Mutating a minibinder against a PIN family toxin

Our target was the PIN family toxin component of a toxin-antitoxin system from Nocardioidaceae.

Target sequence: MKTYERVLLDTHAYISLVSDPDRLSPTAYEAVIDIDTEVFVSAASLWEISTKTRLSRLLGGDTLAATFEDRTRLHVLERLPMDFNHSRLAGELDWDHRDPFDRMLAAQSMLENLPLVTKDSRLRAYESIHTIW

Starting minibinder: NLEKFYRDYLQIFARFYRQNLRAGIKVEGSPQLQDQIRLISEAVGRDPAEVKRAIEKVMARVKREAEEEERRARQ

Predicted structure:
Amino acid sequence: MKTYERVLLDTHAYISLVSDPDRLSPTAYEAVIDIDTEVFVSAASLWEISTKTRLSRLLGGDTLAATFEDRTRLHVLERLPMDFNHSRLAGELDWDHRDPFDRMLAAQSMLENLPLVTKDSRLRAYESIHTIW
Amino acid sequence: NLEKFYRDYLQIFARFYRQNLRAGIKVEGSPQLQDQIRLISEAVGRDPAEVKRAIEKVMARVKREAEEEERRARQ
């Protein structure tokens, strides 16, 4: 039984959900569509989208950033802010993965007790968080 | 496949409605409901009146399910 009360999307899972949900695994899709599951998206994901758009590393990123509020409302996503404890833990994680966005998402997943919806192998291999894919 | 997206958005709307029912928040006639109708209509290219009718059916279903759950819990 794979019913989840609350989940956090990584940036790729968010983009997949709002752009092409067929890119989500069946398990991830079932979790994010479930009537009983609260689905969160982090401010870190908007930061990542905006950053990668500025650096010309994300096709369609300007539209994703501009429509973020409407898309979170359409998909009934809870917006998770970053705070000092998230920031401290993200910097302190005993993990050799250097991507700051992934580190913030992992820290939030741990501190808010939110399983992380992700296909990223580095996040899925990190023992300190629970991942869904 | 706009039809699949439509079905998905109606399922997601059911989540929204159930959350508000459990919180004791009236959705009917609210600006939040009008926003959801607009957002779904725009996302799938359907007439807002059609979306509103579909949403009303979803609300009736979710409300019936909630009432049945309460009735069974009292038995």
């Amino acid at each position: 039984m794979k019913t989840y009360e609350r989940v956090l999307l990584d940036t790729h899972a968010y983009i997949s959900l709002v752009s092409d949900p067929d890119r989500l695994s069946p398990t991830a899709y079932e979790a994010v569509i479930d009537i009983d599951t609260e689905v969160f998206v982090s401010a870190a994901s908007l930061w990542e989208i905006s950053t990668k758009t500025r650096l010309s590393r994300l096709l369609g990123g300007d539209t994703l950033a501009a429509t973020f509020e409407d898309r979170t409302r359409l998909h009934v996503l809870e917006r998770l802010p970053m705070d000092f404890n998230h920031s401290r833990l993200a910097g302190e994680l005993d993990w050799d993965h250097r991507d700051p966005f992934d580190r913030m998402l992992a820290a939030q997943s741990m501190l808010e007790n939110l399983p992380l919806v992700t296909k990223d192998s580095r996040l899925r291999a990190y023992e300190s968080i629970h991942t869904i894919w | 496949n706009l039809e699949k997206f439509y079905r998905d958005y109606l399922q997601i709307f059911a989540r929204f409605y159930r959350q508000n029912l459990r919180a004791g928040i009236k959705v009917e006639g609210s600006p939040q409901l009008q926003d959801q109708i607009r957002l779904i209509s725009e996302a799938v290219g359907r007439d807002p009146a059609e979306v509103k009718r579909a949403i009303e059916k979803v609300m009736a279903r979710v409300k019936r399910e909630a009432e049945e759950e309460e009735r069974r819990a009292r038995q």

All structures and binding effects described here were inferred by computation, not observed in experiments.

1. We began with Q36->I, in the binder's second helix, and predicted affinity was far lower. The glutamine had only grazed target residues R73, L74 and V76, yet with isoleucine the binder could not be placed reliably. Such light contacts did not explain so large a loss. The starting design remained the incumbent, the best design so far.

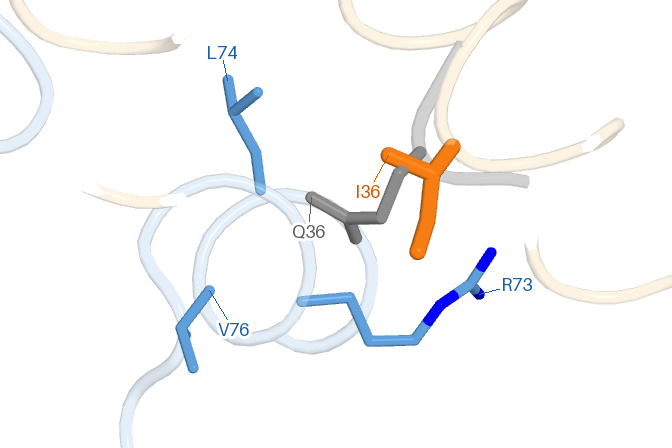
Q36->I laid onto the earlier design's pose, with the old side chain in gray, the new one in orange, and target residues R73, L74 and V76 in blue. Only one of the repeated predictions is pictured each time, with dashes for its possible hydrogen bonds; the description keeps to bonds found in a majority of the models.

2. Next came Q19->R, in the first helix, and this mutant was predicted to bind more tightly. Glutamine had hardly reached the target's E38, V76 and E78, whereas arginine lay against E38 and formed a salt bridge with E78. A longer, positively charged side chain plausibly suited this acidic patch on the target's strands. The mutant became the incumbent, carrying R19 forward.

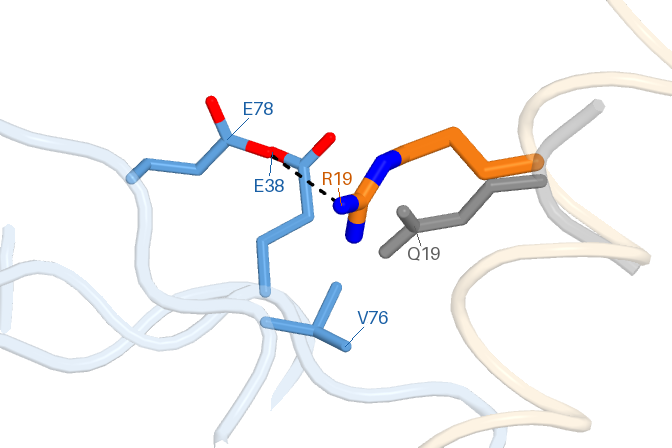
Q19->R beside target residues E38, V76 and E78.

3. D35->P, in the second helix, was predicted to weaken binding severely. The aspartate had formed a salt bridge with target R73 in the starting design, though it only brushed that residue in the incumbent. With proline, no trustworthy complex emerged. Proline lacks both the charge and the backbone amide hydrogen that helices use, so a disturbed helix may have contributed. We kept D35.

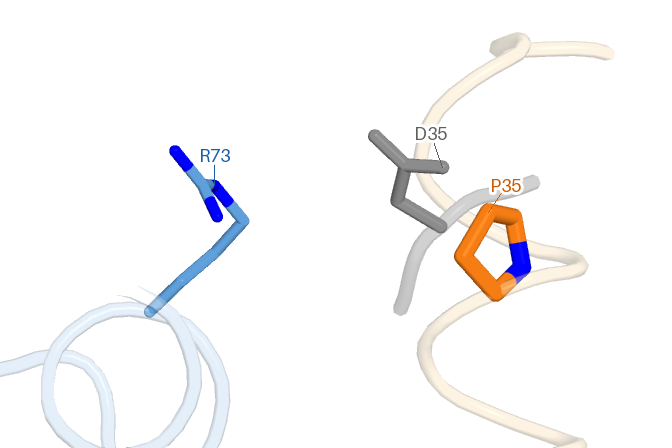
D35->P shown with target residue R73.

4. With Y9->F, in the first helix, predicted affinity was essentially unchanged. Phenylalanine rested on the target's L74 and H75 as tyrosine had, suggesting that the hydroxyl added little. Elsewhere, binder R19 picked up a salt bridge to target E38, without a clear overall benefit. The incumbent kept its tyrosine.

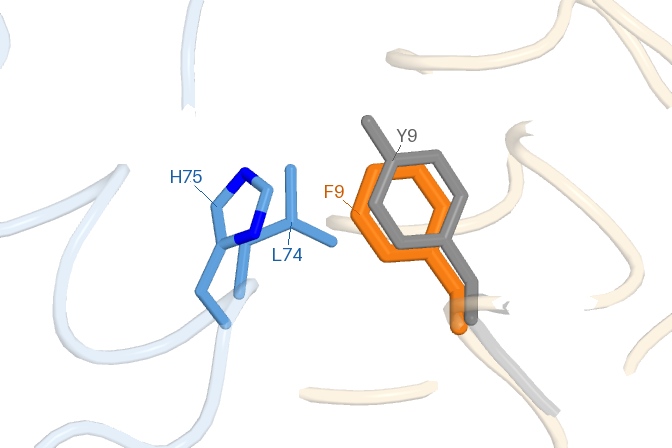
Y9->F alongside L74 and H75 of the target.

5. The mutant carrying F16->D, in the first helix, was expected to be a much weaker binder. The phenylalanine ring had sat against target V76, and the aspartate version had no dependable binding position. The likely cost was trading a large hydrophobic surface for a short, charged group that prefers water to a valine neighbor. F16 stayed.

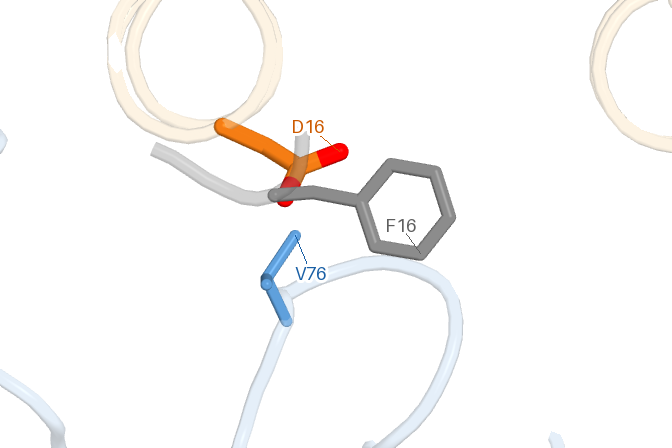
F16->D shown with the target's V76.

6. Q11->L, also in the first helix, was predicted to diminish binding sharply. Both glutamine and leucine leaned on target I33, so the contacts did not account for the drop. Notice that having a hydrophobic partner was no guarantee that a more hydrophobic side chain would help. The mutation was dropped.

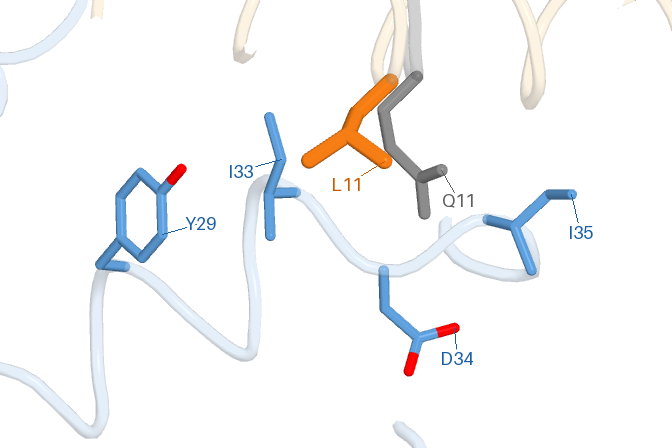
Q11->L with target residues Y29, I33, D34 and I35.

7. For K4->D, near the beginning of the first helix, predicted affinity was lower. Lysine had made a hydrogen bond to target Y29, while aspartate held no lasting contact with the target, perhaps because it was too short to reach. Binder I40 gained packing against target L74, but that apparently did not compensate. We retained K4.

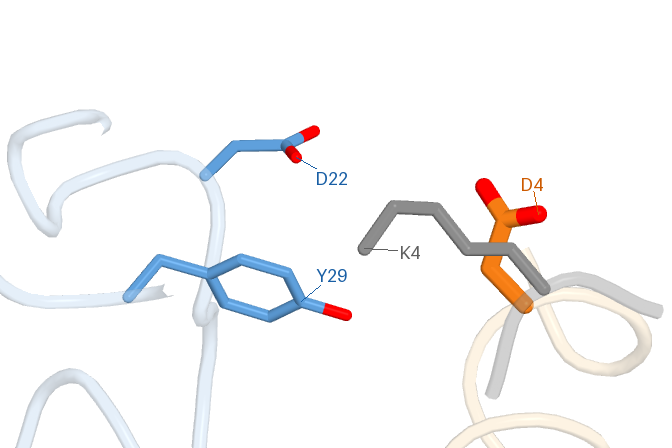
K4->D with D22 and Y29 of the target.

8. Then came A14->F, in the first helix, giving a mutant predicted to bind far more weakly. Phenylalanine met target I35, as alanine had, but contacts earlier in the helix disappeared. Binder K4 lost its hydrogen bond to target Y29, and binder F5 and D8 lost their packing against target P21 and I33, respectively. One reading was that the bulky ring acted as a wedge where only a small side chain fitted. The alanine stayed.

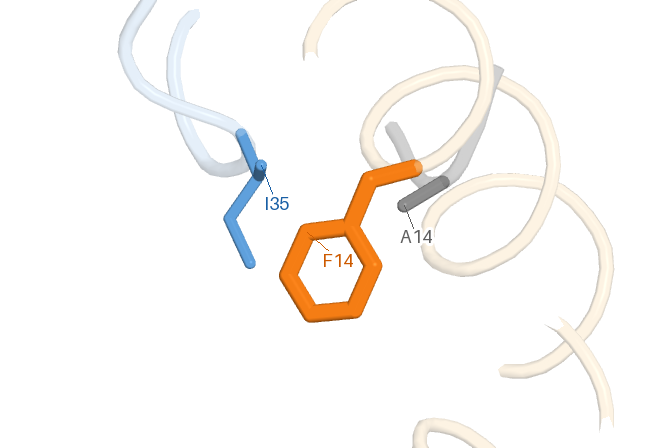
A14->F next to target residue I35.

9. F16->V, in the first helix, was predicted to weaken binding greatly. Where phenylalanine had covered target V76, valine left the binder's placement uncertain. Since aspartate had done the same, charge alone could not explain both results. Both replacements are smaller than phenylalanine and less comfortable in a helix, so lost bulk, poorer helix stability or both may have mattered. The incumbent stood.

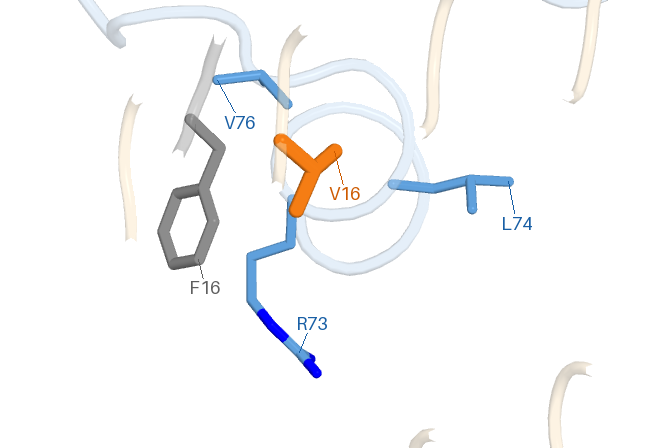
F16->V with the target's R73, L74 and V76.

10. After Q36->N, in the second helix, predicted affinity was much lower. In this incumbent, the glutamine made hydrogen bonds to the backbone of target R73 and L74; with asparagine, the complex could not be modelled with confidence. Asparagine offers the same amide on a chain one carbon shorter. Together with the isoleucine result, this suggested that the position needed both a polar group and enough reach. Q36 was retained.

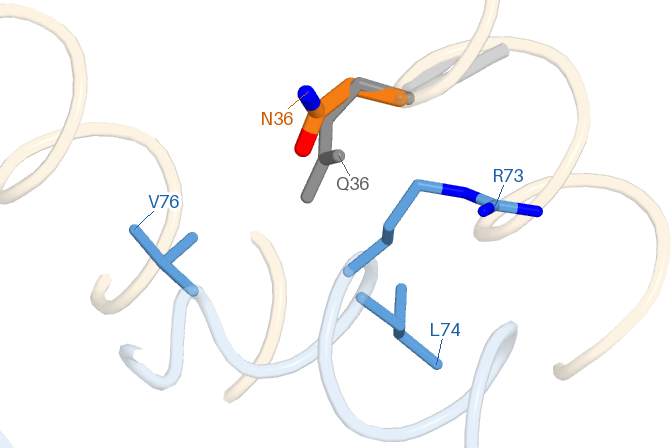
Q36->N beside target residues R73, L74 and V76.

11. Y9->R, in the first helix, gave what was expected to be a weaker binder. Tyrosine had packed against target L74 and H75, but arginine kept only L74. Binder F5 also lost its packing against target P21, and binder Q36 its hydrogen bond to the backbone of target L74. Since phenylalanine had been tolerated here, an aromatic ring seemed the better shape for this surface. We stayed with Y9.

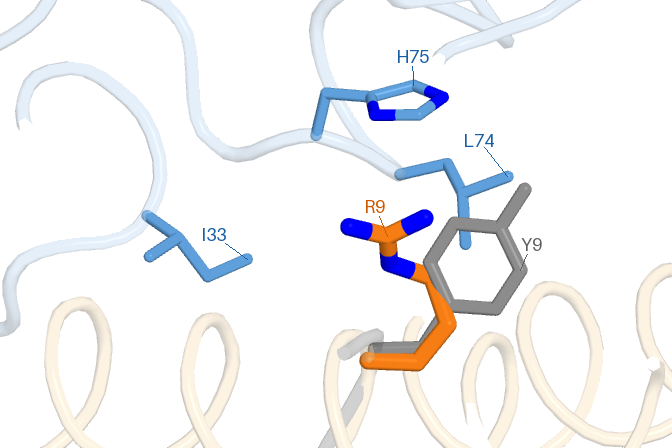
Y9->R with I33, L74 and H75 of the target.

12. I12->L, in the first helix, was predicted to strengthen binding. Leucine nestled against the same target residues as isoleucine: I33, H75 and V76. A helical turn away, binder R15 exchanged a hydrogen bond to the backbone of target H75 for one to that of V76. Leucine branches farther from the backbone and generally favors helices, so it may have refined the fit while preserving the hydrophobic contact. This mutant, Q19->R + I12->L, became the incumbent.

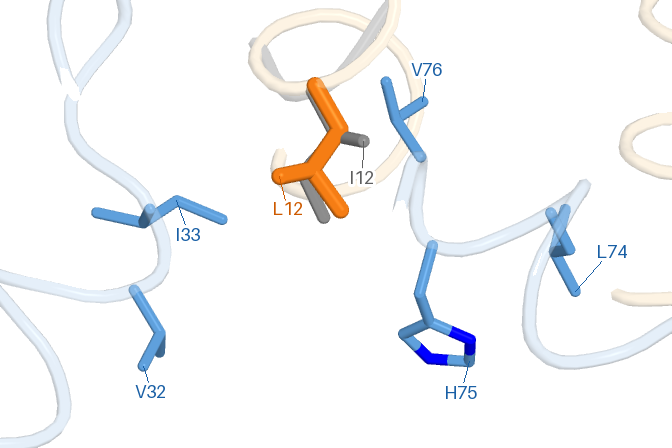
I12->L among target residues V32, I33, L74, H75 and V76.

13. The mutation F5->R, early in the first helix, was predicted to boost binding. Phenylalanine had rested on target P21, whereas arginine only skimmed L17, P21 and H75. Binder R15 regained its hydrogen bond to the backbone of target H75, while binder Q36 lost its bond to that of L74. These mixed changes offered no clear explanation, although the ring on P21 appeared dispensable. R5 joined L12 and R19 in the new incumbent.

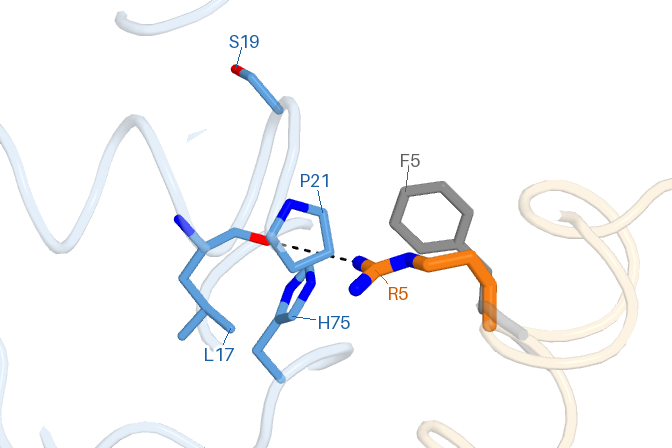
F5->R with the target's L17, S19, P21 and H75.

14. Q36->I, in the second helix, was tried again on this incumbent, and the mutant was predicted to bind more weakly. Glutamine had hydrogen-bonded to the backbone of target R73, which the nonpolar isoleucine side chain could not do; it made only glancing contact with that residue. Binder A14 also lost its packing against target I35. The setback was less severe than on the starting design, but again pointed to a preference for a long polar side chain. Glutamine stayed.

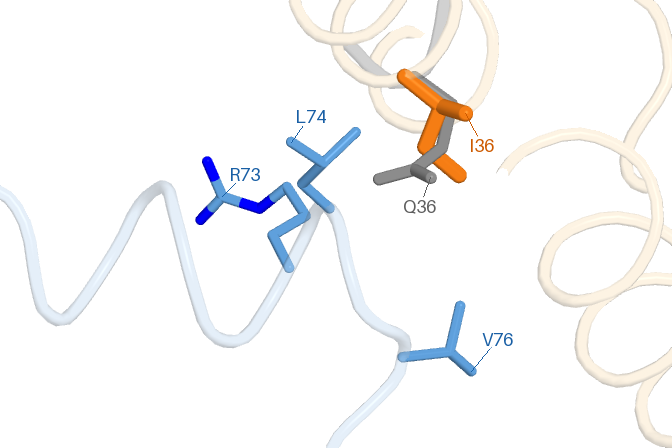
Q36->I shown with R73, L74 and V76 of the target.

15. With R19->V, in the first helix, predicted affinity was far lower. Arginine had formed salt bridges with target E38 and E78; valine instead settled against V76, and the binder shifted. Binder K4 traded its hydrogen bond to target Y29 for packing and a salt bridge with D22, binder D8 moved from target I33 to P21, and binder Y9 lost its packing against target L74. The arginine's salt bridges had probably helped hold the helix in position, and we kept R19.

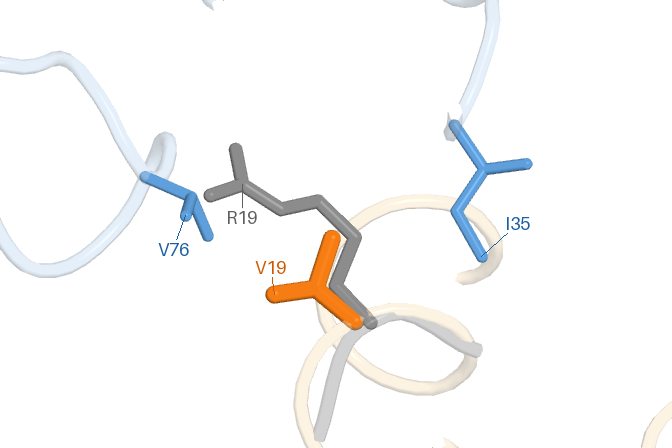
R19->V with target residues I35 and V76, the old binder laid onto the new pose.

16. R15->E, in the first helix, was predicted to diminish binding drastically. Arginine had lain against target I35 and made hydrogen bonds to the backbone of V32, D34, T37, H75 and V76. The glutamate mutant yielded no convincing bound arrangement. Arginine can donate hydrogen bonds to backbone carbonyls, whereas the shorter, negative glutamate side chain cannot, so the mutation probably dismantled that network. The incumbent was unchanged.

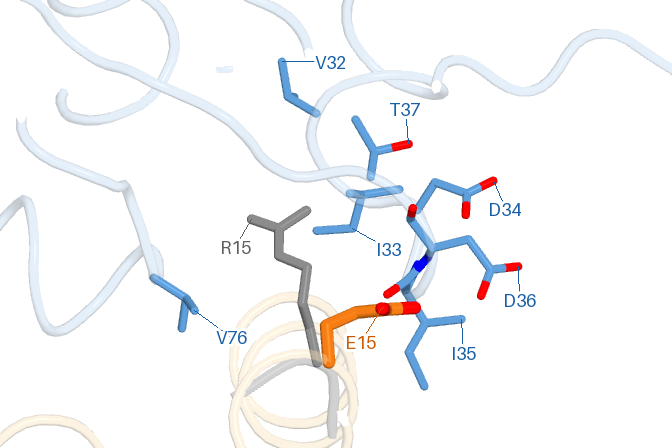
R15->E laid onto the earlier design's pose, with target residues V32, I33, D34, I35, D36, T37 and V76.

The best design overall was therefore F5->R + I12->L + Q19->R. It was predicted to bind far more tightly than the starting design, and its interface was modelled with confidence.

Final minibinder: NLEKRYRDYLQLFARFYRRNLRAGIKVEGSPQLQDQIRLISEAVGRDPAEVKRAIEKVMARVKREAEEEERRARQ

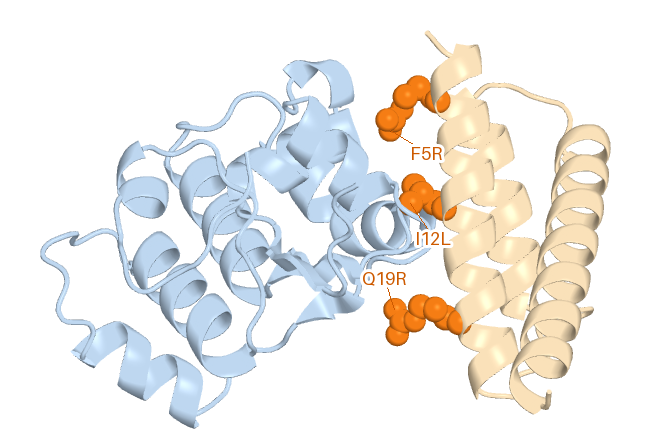
The whole final complex, with the target in pale blue, the binder in pale orange, and the side chains from F5->R + I12->L + Q19->R as orange spheres.

So what did this target want from a binder? The predictions favored a first helix anchored by arginines: R15 donating hydrogen bonds to the target's backbone, and R19 pairing with its acidic E38 and E78. They also favored well-fitted hydrophobic side chains, with leucine at binder position 12 against target I33, H75 and V76, phenylalanine at 16 against V76, tyrosine or phenylalanine at 9 against L74 and H75, and a small alanine at 14 against I35.

Around that core, the predictions preferred polar residues on the binder: K4 reaching target Y29, Q11 beside target I33, and arginine over phenylalanine at position 5, the last two for unclear reasons. On the second helix, they favored D35 by the charge of target R73 and Q36 reaching its backbone. Binder D8, R18 and L39 also contacted the target, but were never mutated.

The changes to avoid, by these predictions, were removing the arginine at 15 or 19, shrinking F16, putting a bulky ring at 14, replacing the ring at 9 with a charge, making position 4 acidic, placing proline at 35, and shortening Q36 or making it or Q11 hydrophobic. Size, reach and shape appeared to matter as much as chemical class.